Side chain preferences of a nanobody against thioredoxin

The nanobody covers a patch of thioredoxin where two loops meet the end of the C-terminal helix, with the N-terminal helix along one side. Exposed hydrophobic side chains sit there among arginines and glutamates. All structures and binding outcomes here are computed predictions, and none comes from an experiment.

Target sequence: MDELEAIRQKKMERLQTMTSGEVLVLDDNNLAETVREHPFVVLDCWAEWCGPCKMVAPVIEELAKEYAGRITFAKLNIDENTGTATKYRISAIPTMLVFRNGEMAGQIIGALPKNHIEQKLQEFM

Starting nanobody: QLQLVESGGGLVQAGGSMRLSCAASRNIEGLIVGWHRQAPGKQRELVAKILVGLTKYADSVKGRFTISRDNTKNTVYLQMNSLKVEDTAVYYCAAEDFRLNEDYWGQGTQVTVSS

A model of the two together, with the target as the first chain:
């Protein structure tokens, strides 16, 4: 596979991921590339011991489908990915990290209902 | 290719209301679509934008302007109430397609608010 074909294939893969409506599973190794390749990313930071995180998860899945092709929703387990937890100084969960154009734009802390998450996301548009 | 066509501008008295329309040549679901304005001698500024159900407004228009859309008509609206002379500007419809890294602009419609 030549260099140009590899570039085309990677671009097609990114577009398919952006439009799928599925919540991406990220880790310390793929987070940086994902936020560079996707213009608007919301990362749900969770852990197995976190009861409120379980309440947020279905809301994130609903938002991912509703905003497919515009906002990329992802999740990352902070116990398994301590590099990310340290880098962004995550001190409470659930916390959603919001990335715009490859840079962190802010965060949304706590287990919130869908409409409240949407209200906060408007700040990062 | 996406074409955006504004309509509904004109002359209105201060305190009055006006609705702008932006008709898109194709489906705009999933795009950020919005309105910008440029008053004489000033830089173009964001007025409002909408993505699905999310909205953002400039502070100067909050509570007076409402952005909405009708997906069946591929049209975005700007309802402008309690108009002020400082709202006088050319209003542009714009769309952002981040999947394709493309921005689209309409040709603009004049809004003039008289005292």
């Amino acid at each position: 596979m030549d260099e140009l074909e590899a570039i085309r294939q990677k671009k097609m893969e990114r577009l398919q991921t952006m439009t799928s409506g599925e919540v991406l599973v990220l880790d310390d190794n793929n987070l940086a590339e994902t936020v560079r390749e996707h213009p608007f990313v919301v990362l749900d930071c969770w852990a197995e011991w976190c009861g409120p995180c379980k309440m947020v998860a279905p809301v994130i899945e609903e938002l991912a489908k509703e905003y497919a092709g515009r906002i990329t929703f992802a999740k990352l387990n902070i116990d398994e990915n301590t590099g990310t937890a340290t880098k962004y100084r995550i001190s409470a969960i659930p916390t959603m990290l919001v990335f715009r154009n490859g840079e962190m734009a802010g965060q949304i802390i706590g287990a919130l209902p869908k409409n409240h998450i949407e209200q906060k996301l408007q700040e990062f548009m | 290719q996406l074409q955006l066509v504004e309509s509904g501008g004109g002359l209105v008295q201060a305190g009055g209301s006006m609705r702008l329309s932006c008709a898109a040549s194709r489906n705009i679901e999933g795009l950020i679509v919005g309105w910008h304005r440029q008053a004489p001698g000033k830089q173009r500024e964001l007025v409002a934008k909408i993505l699905v159900g999310l909205t953002k407004y400039a502070d100067s228009v909050k509570g007076r302007f409402t952005i909405s859309r009708d997906n069946t008509k591929n049209t975005v609206y700007l309802q402008m109430n309690s108009l002020k002379v400082e709202d006088t500007a050319v209003y542009y419809c714009a769309a952002e397609d981040f999947r394709l890294n493309e921005d689209y602009w309409g040709q603009g419609t004049q809004v003039t608010v008289s005292s």

Numbering runs sequentially along each chain, not by an antibody scheme. At the start, the binder's CDR1 lies against target R70, CDR2 covers target Y67, I71 and the terminal M125, and CDR3 reaches target P39 and L15. Each variant is made from the best design so far, the incumbent, and compared with it. Replacements are always in the binder.

The first variant combines I to L at position 32 in CDR1 with I to T at position 50 and L to F at position 51 in CDR2. I32 rests on target R70, I50 grazes target M125, and L51 contacts target R70 and I71. Predicted binding is much weaker. The model finds no reliable placement for the binder, so there are no new contacts to read, and the three effects cannot be separated.

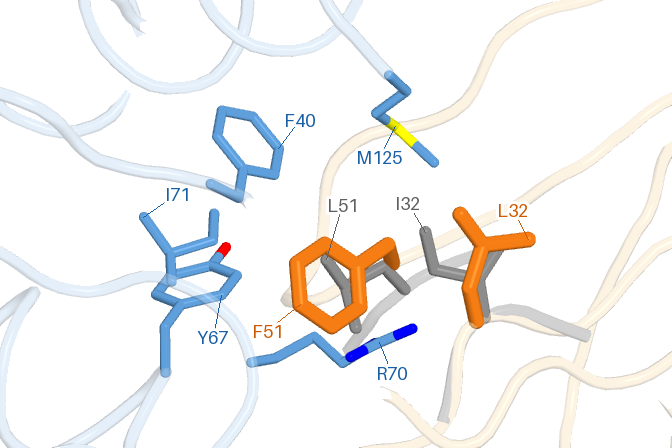
L to F at position 51 and I to L at position 32, overlaid on the incumbent's pose near target F40, R70 and M125, with old side chains gray, new ones orange and target residues blue. Only one of the repeated predictions is pictured each time, with dashes for its possible hydrogen bonds; the text goes by what most predictions agree on, which may be fewer bonds.

Next come L to M at position 54 and K to Y at position 56 in CDR2, plus R to Y at position 99 in CDR3. L54 nestles among target Y67, E118, Q122 and M125, and K56 hydrogen bonds to the backbone of that methionine. R99 lies on target L15 and M18, with a backbone hydrogen bond to target R14. This variant scores far below the incumbent. No convincing complex forms, and any of the replacements could be responsible.

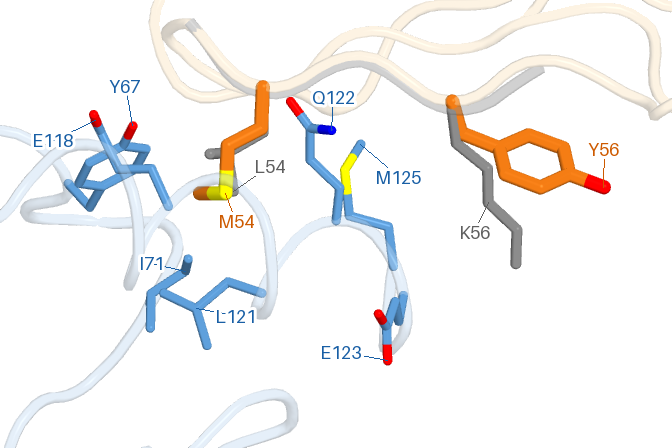
L to M at position 54 and K to Y at position 56, overlaid on the incumbent's pose near target Y67, Q122 and M125.

A single replacement, K to N at position 56, changes the lysine that bonds to the backbone of target M125. The result is expected to be a weaker binder, and its position on the target is uncertain. Asparagine can donate hydrogen bonds too, so what is missing may be lysine's reach or its positive charge.

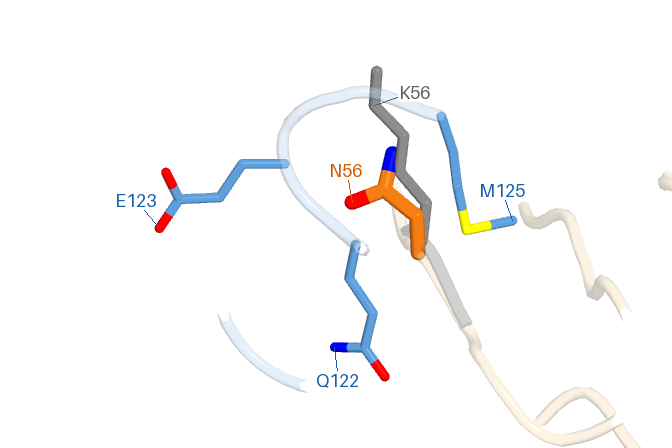
K to N at position 56, overlaid on the incumbent's pose beside target Q122, E123 and M125.

The fourth variant has L to F at position 51, V to L at position 52 and F to W at position 98. L51 touches target R70 and I71, V52 touches target Y67, and F98 in CDR3 lies on target P39 and R70. By the model, it is far less likely to bind, with no dependable pose. All three side chains grow, so crowding is plausible, though it cannot be pinned on one.

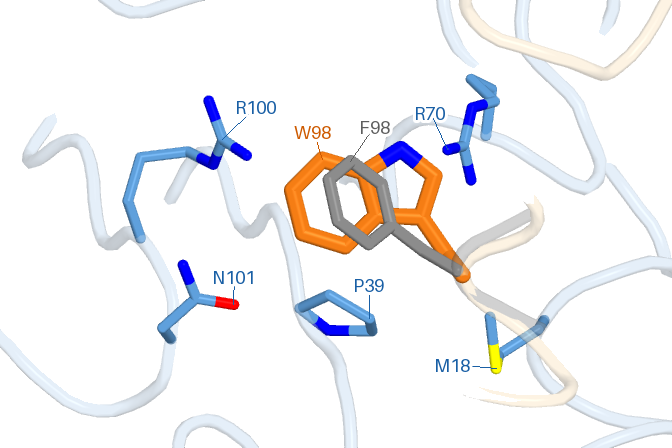
F to W at position 98, overlaid on the incumbent's pose near target P39, R70 and R100.

Another combination is L to N at position 31, F to M at position 98 and R to G at position 99. L31 in CDR1 has no consistent contact, F98 covers target P39 and R70, and R99 leans on target L15 and M18. Predicted binding is stronger, and all three replacements carry forward. N31 also lacks a steady partner, while M98 keeps the old contacts and adds target F40. G99 retains only the backbone bond to target R14, and binder E96 gains a salt bridge with target R100. Flexible methionine and glycine may let CDR3 settle better, but the credit belongs to the set.

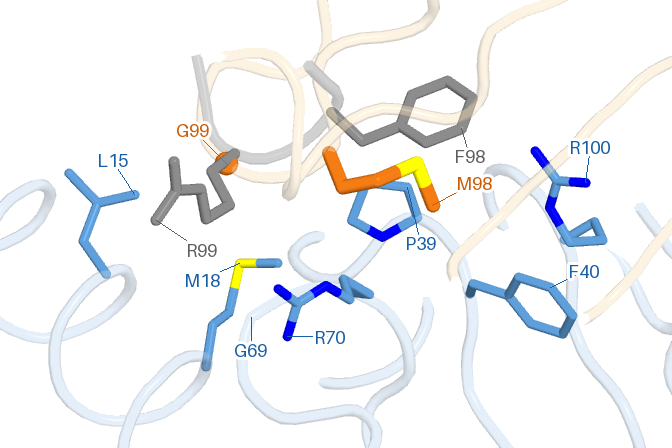
F to M at position 98 and R to G at position 99, with target L15, M18, P39, F40 and R70.

On this incumbent, L to F at position 51 is tried alone, replacing the leucine against target R70 and I71. The variant scores below its parent. Phenylalanine keeps both contacts and adds target F40 and M125, but binder M98 loses its packing on target R70. The ring may gain its contacts at a neighbor's expense, so touching more of the target need not mean a better fit.

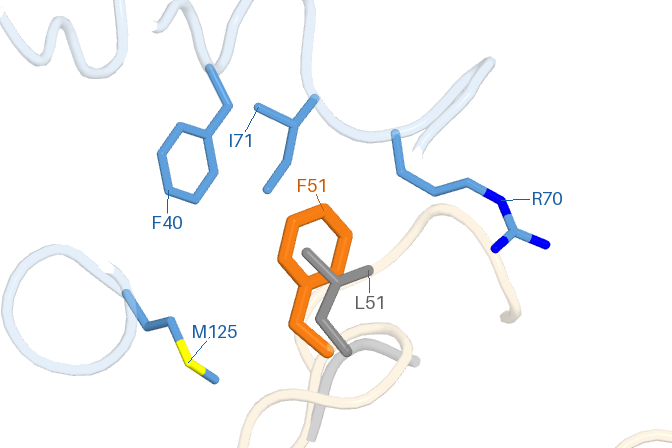
L to F at position 51, among target F40, R70, I71 and M125.

K to Y at position 56 also appears alone, in place of the lysine bonded to the backbone of target M125. Predicted binding is far weaker, and the model cannot settle on a complex. Like asparagine, tyrosine removes a positive charge near target E123 and the chain terminus, which may explain why both fare poorly.

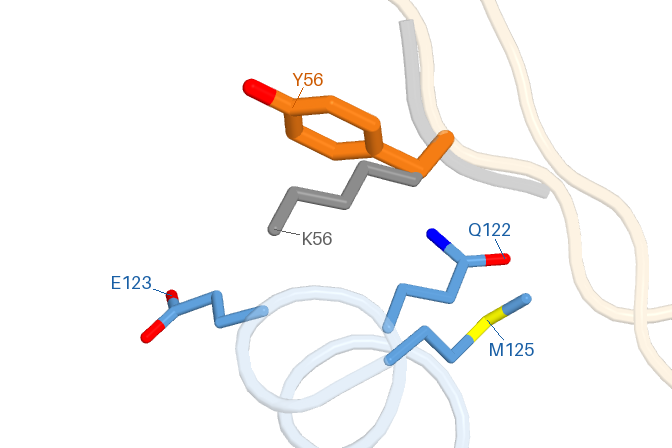
K to Y at position 56, overlaid on the incumbent's pose beside target Q122, E123 and M125.

In CDR1, G to D at position 30 adds a side chain where glycine only brushes target G69 and R70. This is expected to be a stronger binder and becomes the incumbent. D30 lies against target R70 and forms a salt bridge with it, while binder K56 gains a hydrogen bond to the backbone of target E123. The likely benefit is a charge partner for an arginine that the binder already partly covers.

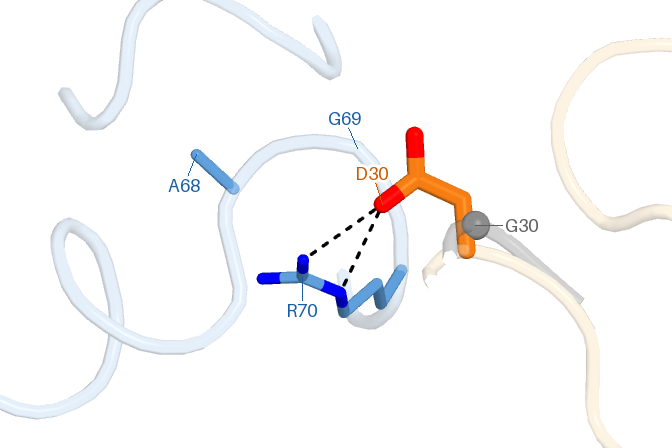
G to D at position 30, beside target A68, G69 and R70.

Three CDR2 neighbors then change together: G to N at position 53, L to Y at position 54 and T to E at position 55. G53 skims target Q122, T55 makes a backbone hydrogen bond to it, and L54 sits between it and target Y67, E118 and M125. The variant scores far below the incumbent and has no credible docked arrangement. Lost glycine flexibility, a bulky ring and a new acid near target glutamates are all possible causes.

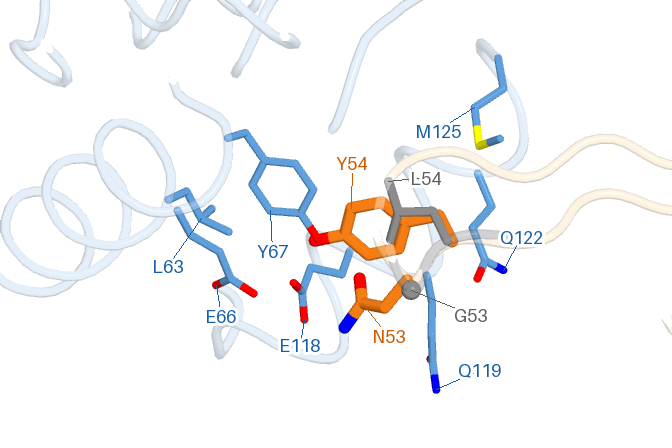
L to Y at position 54 and G to N at position 53, overlaid on the incumbent's pose near target Y67, E118 and Q122.

D to I at position 30 exchanges the aspartate paired with target R70 for a branched hydrocarbon. By the model, binding is much less likely, and no clear pose emerges. Isoleucine cannot form the salt bridge, which suggests that aspartate does more than fill space.

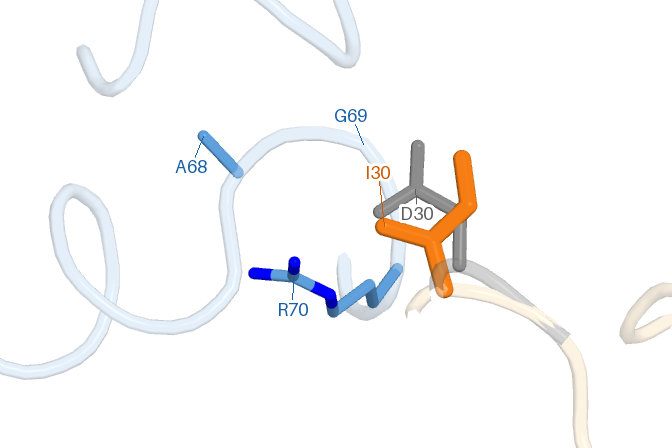
D to I at position 30, overlaid on the incumbent's pose beside target A68, G69 and R70.

Back in CDR3, G to Y at position 99 replaces a residue whose one contact is a backbone hydrogen bond to target R14. The variant scores above the incumbent and takes its place. Y99 lies against target M12, L15, Q16, H38 and P39, and hydrogen bonds to H38. Binder L100 gains contact with target M12 and a backbone bond to target R8, and binder E29 gains a salt bridge with target R70. Binder K49 no longer sits close to the like charge of target R100, though binder K56 loses its bonds to the target backbone.

Tyrosine probably suits this spot because its ring and hydroxyl can span the target's N-terminal helix and the adjacent loop. It was also in the second variant, a reminder that a poor combination says little about each member.

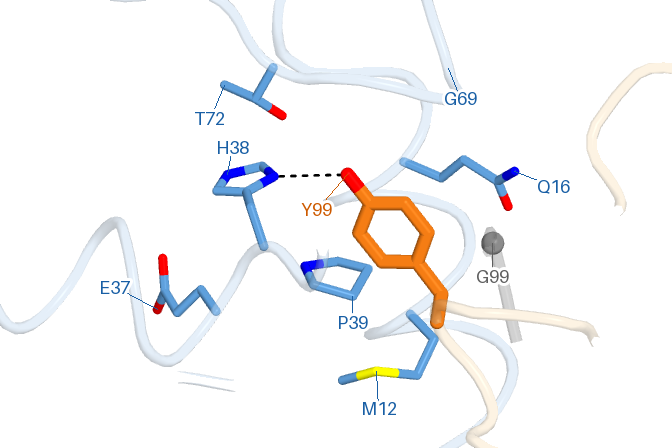
G to Y at position 99, with target M12, Q16, H38 and P39.

L to I at position 54 puts an isomer in place of the leucine among target Y67, E118, Q122 and M125. Predicted binding is much weaker, with no trustworthy placement. Size and hydrophobicity hardly change, so shape is the likely issue: isoleucine branches closer to the backbone and may not fit the same recess.

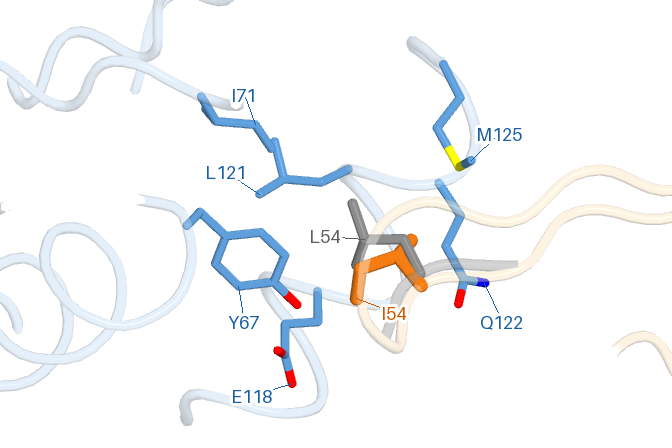
L to I at position 54, overlaid on the incumbent's pose among target Y67, E118, Q122 and M125.

The next variant carries E to D at position 29, M to F at position 98 and Y to R at position 99. E29 in CDR1 holds target R70 by a salt bridge and a backbone bond, M98 contacts target P39, F40 and R70, and Y99 spans the target's helix and H38 loop. A far weaker binder is expected. D29 keeps the backbone bond without the salt bridge. F98 retains methionine's contacts, and both it and R99 make backbone bonds to target R14, but R99 packs only against target L15. Binder L100 lets go of target R8 and M12. These losses seem to outweigh binder K56 regaining target M125, although no replacement is isolated.

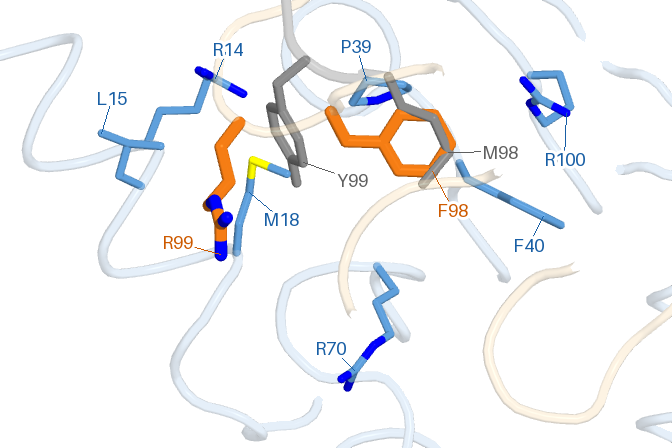
Y to R at position 99 and M to F at position 98, with target R14, L15, P39, F40 and R70.

V to F at position 52 and L to F at position 54 are then combined with Y to R at position 99. V52 touches target Y67 and R70, L54 fills the recess beside target M125, and Y99 covers target M12, H38 and their neighbors. This scores far below the incumbent, and the model offers no reliable complex. The rings might crowd CDR2, but losing tyrosine could matter as much.

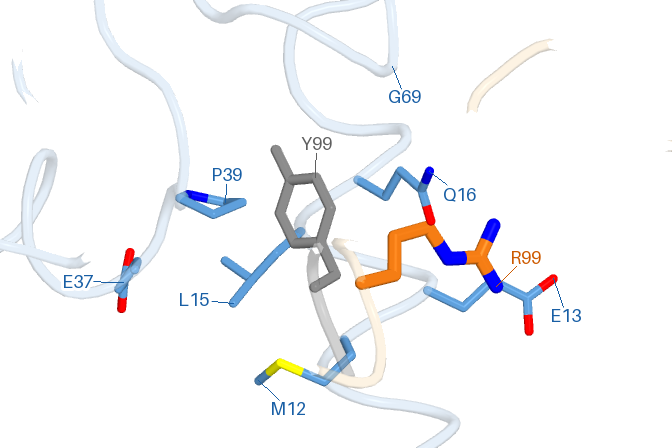
Y to R at position 99, overlaid on the incumbent's pose near target M12, L15, Q16 and P39.

Another variant joins K to N at position 56, M to I at position 98 and Y to R at position 99. K56 now only grazes target Q122, E123 and M125, while M98 lies on target P39, F40 and R70, and Y99 bonds to target H38. Predicted binding is far weaker. N56 hydrogen bonds to the backbone of target Q122, but I98 misses target F40. R99 shifts to target M18 and G69, with a backbone bond to target R14, and binder L100 again loses target R8 and M12. A looser CDR3 is a plausible cause, with individual shares unknown.

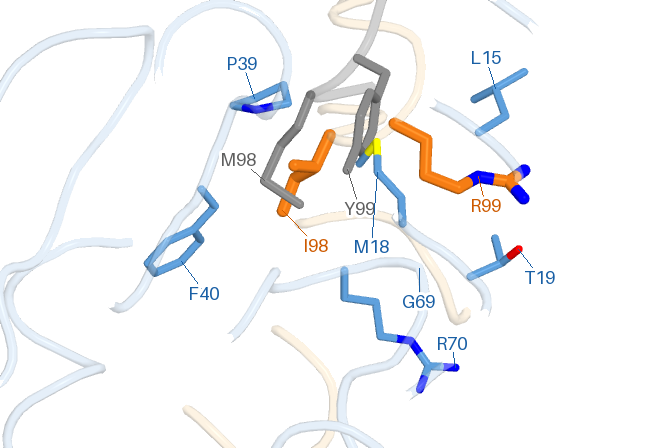
Y to R at position 99 and M to I at position 98, with target M18, P39, F40, G69 and R70.

D to E at position 30 lengthens the acid paired with target R70 by one carbon. The model makes this variant much less likely to bind. The binder shifts, leaving E30 in faint contact with target T86. The salt bridges from binder E29 to target R70 and from binder E96 to target R100 disappear, and binder Y99 leaves target L15. Charge alone appears insufficient here without aspartate's shorter geometry.

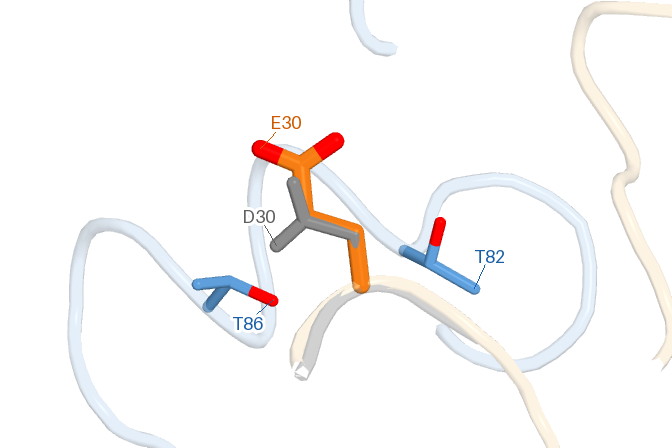
D to E at position 30, with the incumbent overlaid on the variant's pose near target T82 and T86.

I to L at position 50 alters a CDR2 residue that scarcely reaches target M125. It scores far below the incumbent. L50 has no stable contact, and elsewhere binder K49 loses its bond to the backbone of target M125, binder Y99 loses target Q16, and binder L100 loses its bond to target R8. The residue's own contacts do not explain this; isoleucine may support the binder's shape from within.

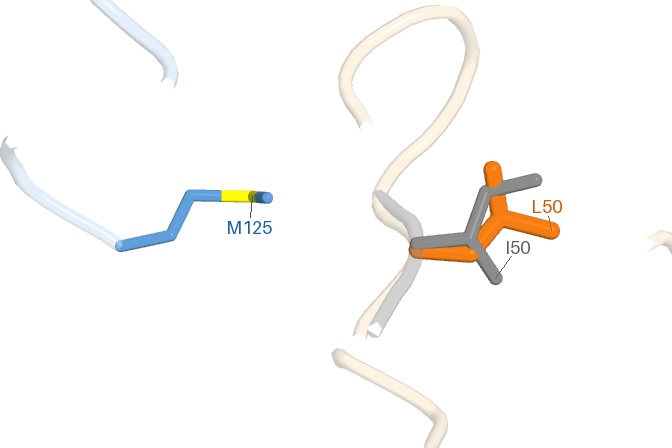
I to L at position 50, beside target M125.

K to H at position 56 replaces the lysine lightly touching target Q122, E123 and M125. This is expected to be a much weaker binder, with no well-defined pose. Such light contacts do not account for the drop. Histidine is shorter and mostly neutral, so the result fits the idea, also suggested by asparagine and tyrosine, that a long, positive side chain suits this acidic corner.

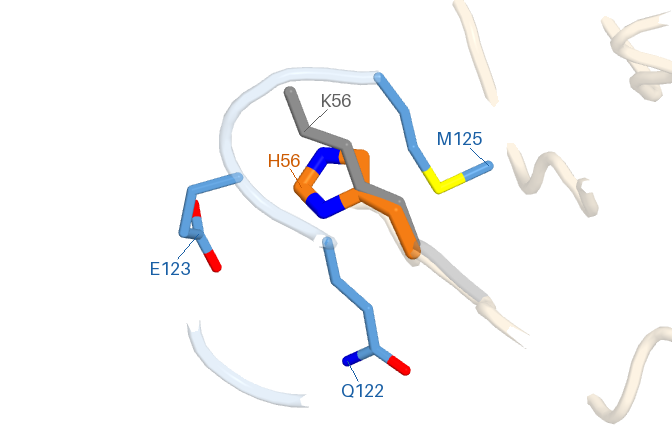
K to H at position 56, overlaid on the incumbent's pose beside target Q122, E123 and M125.

The best design overall is the eleventh variant, whose predicted binding is far stronger than the start's and whose interface is modelled with confidence. Relative to the start, it carries G to D at position 30, L to N at position 31, F to M at position 98 and R to Y at position 99, the last by way of glycine.

Final nanobody: QLQLVESGGGLVQAGGSMRLSCAASRNIEDNIVGWHRQAPGKQRELVAKILVGLTKYADSVKGRFTISRDNTKNTVYLQMNSLKVEDTAVYYCAAEDMYLNEDYWGQGTQVTVSS

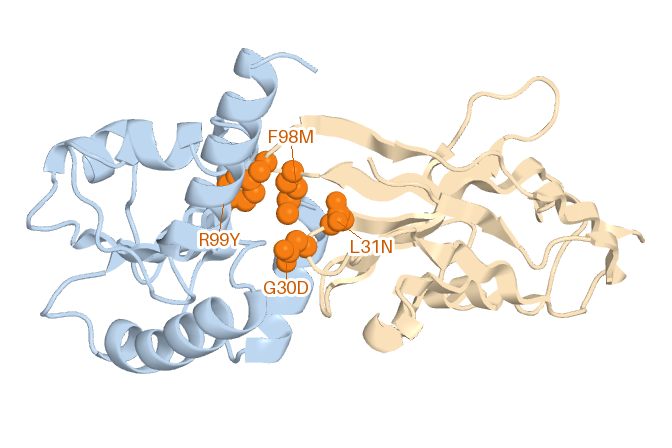
The whole final complex, with the target pale blue, the binder pale orange and side chains that differ from the start as orange spheres.

The predictions favor a binder that meets this target's arginines with acids: E29 and D30 against target R70, and E96 against target R100. At position 30, aspartate is preferred over glycine, isoleucine and even glutamate. In CDR3 they favor tyrosine at position 99, spanning the target's N-terminal helix and H38 loop, with binder L100 alongside. Methionine at position 98 fits against target P39, F40 and R70, though neither it nor binder N31 is tested alone.

In CDR2 the predictions favor leucines at positions 51 and 54 on the hydrophobic patch, isoleucine at position 50 and lysine at position 56. They argue against aromatic bulk in this loop, against removing that lysine's charge, and against assuming that a swap between leucine and isoleucine, or aspartate and glutamate, is harmless.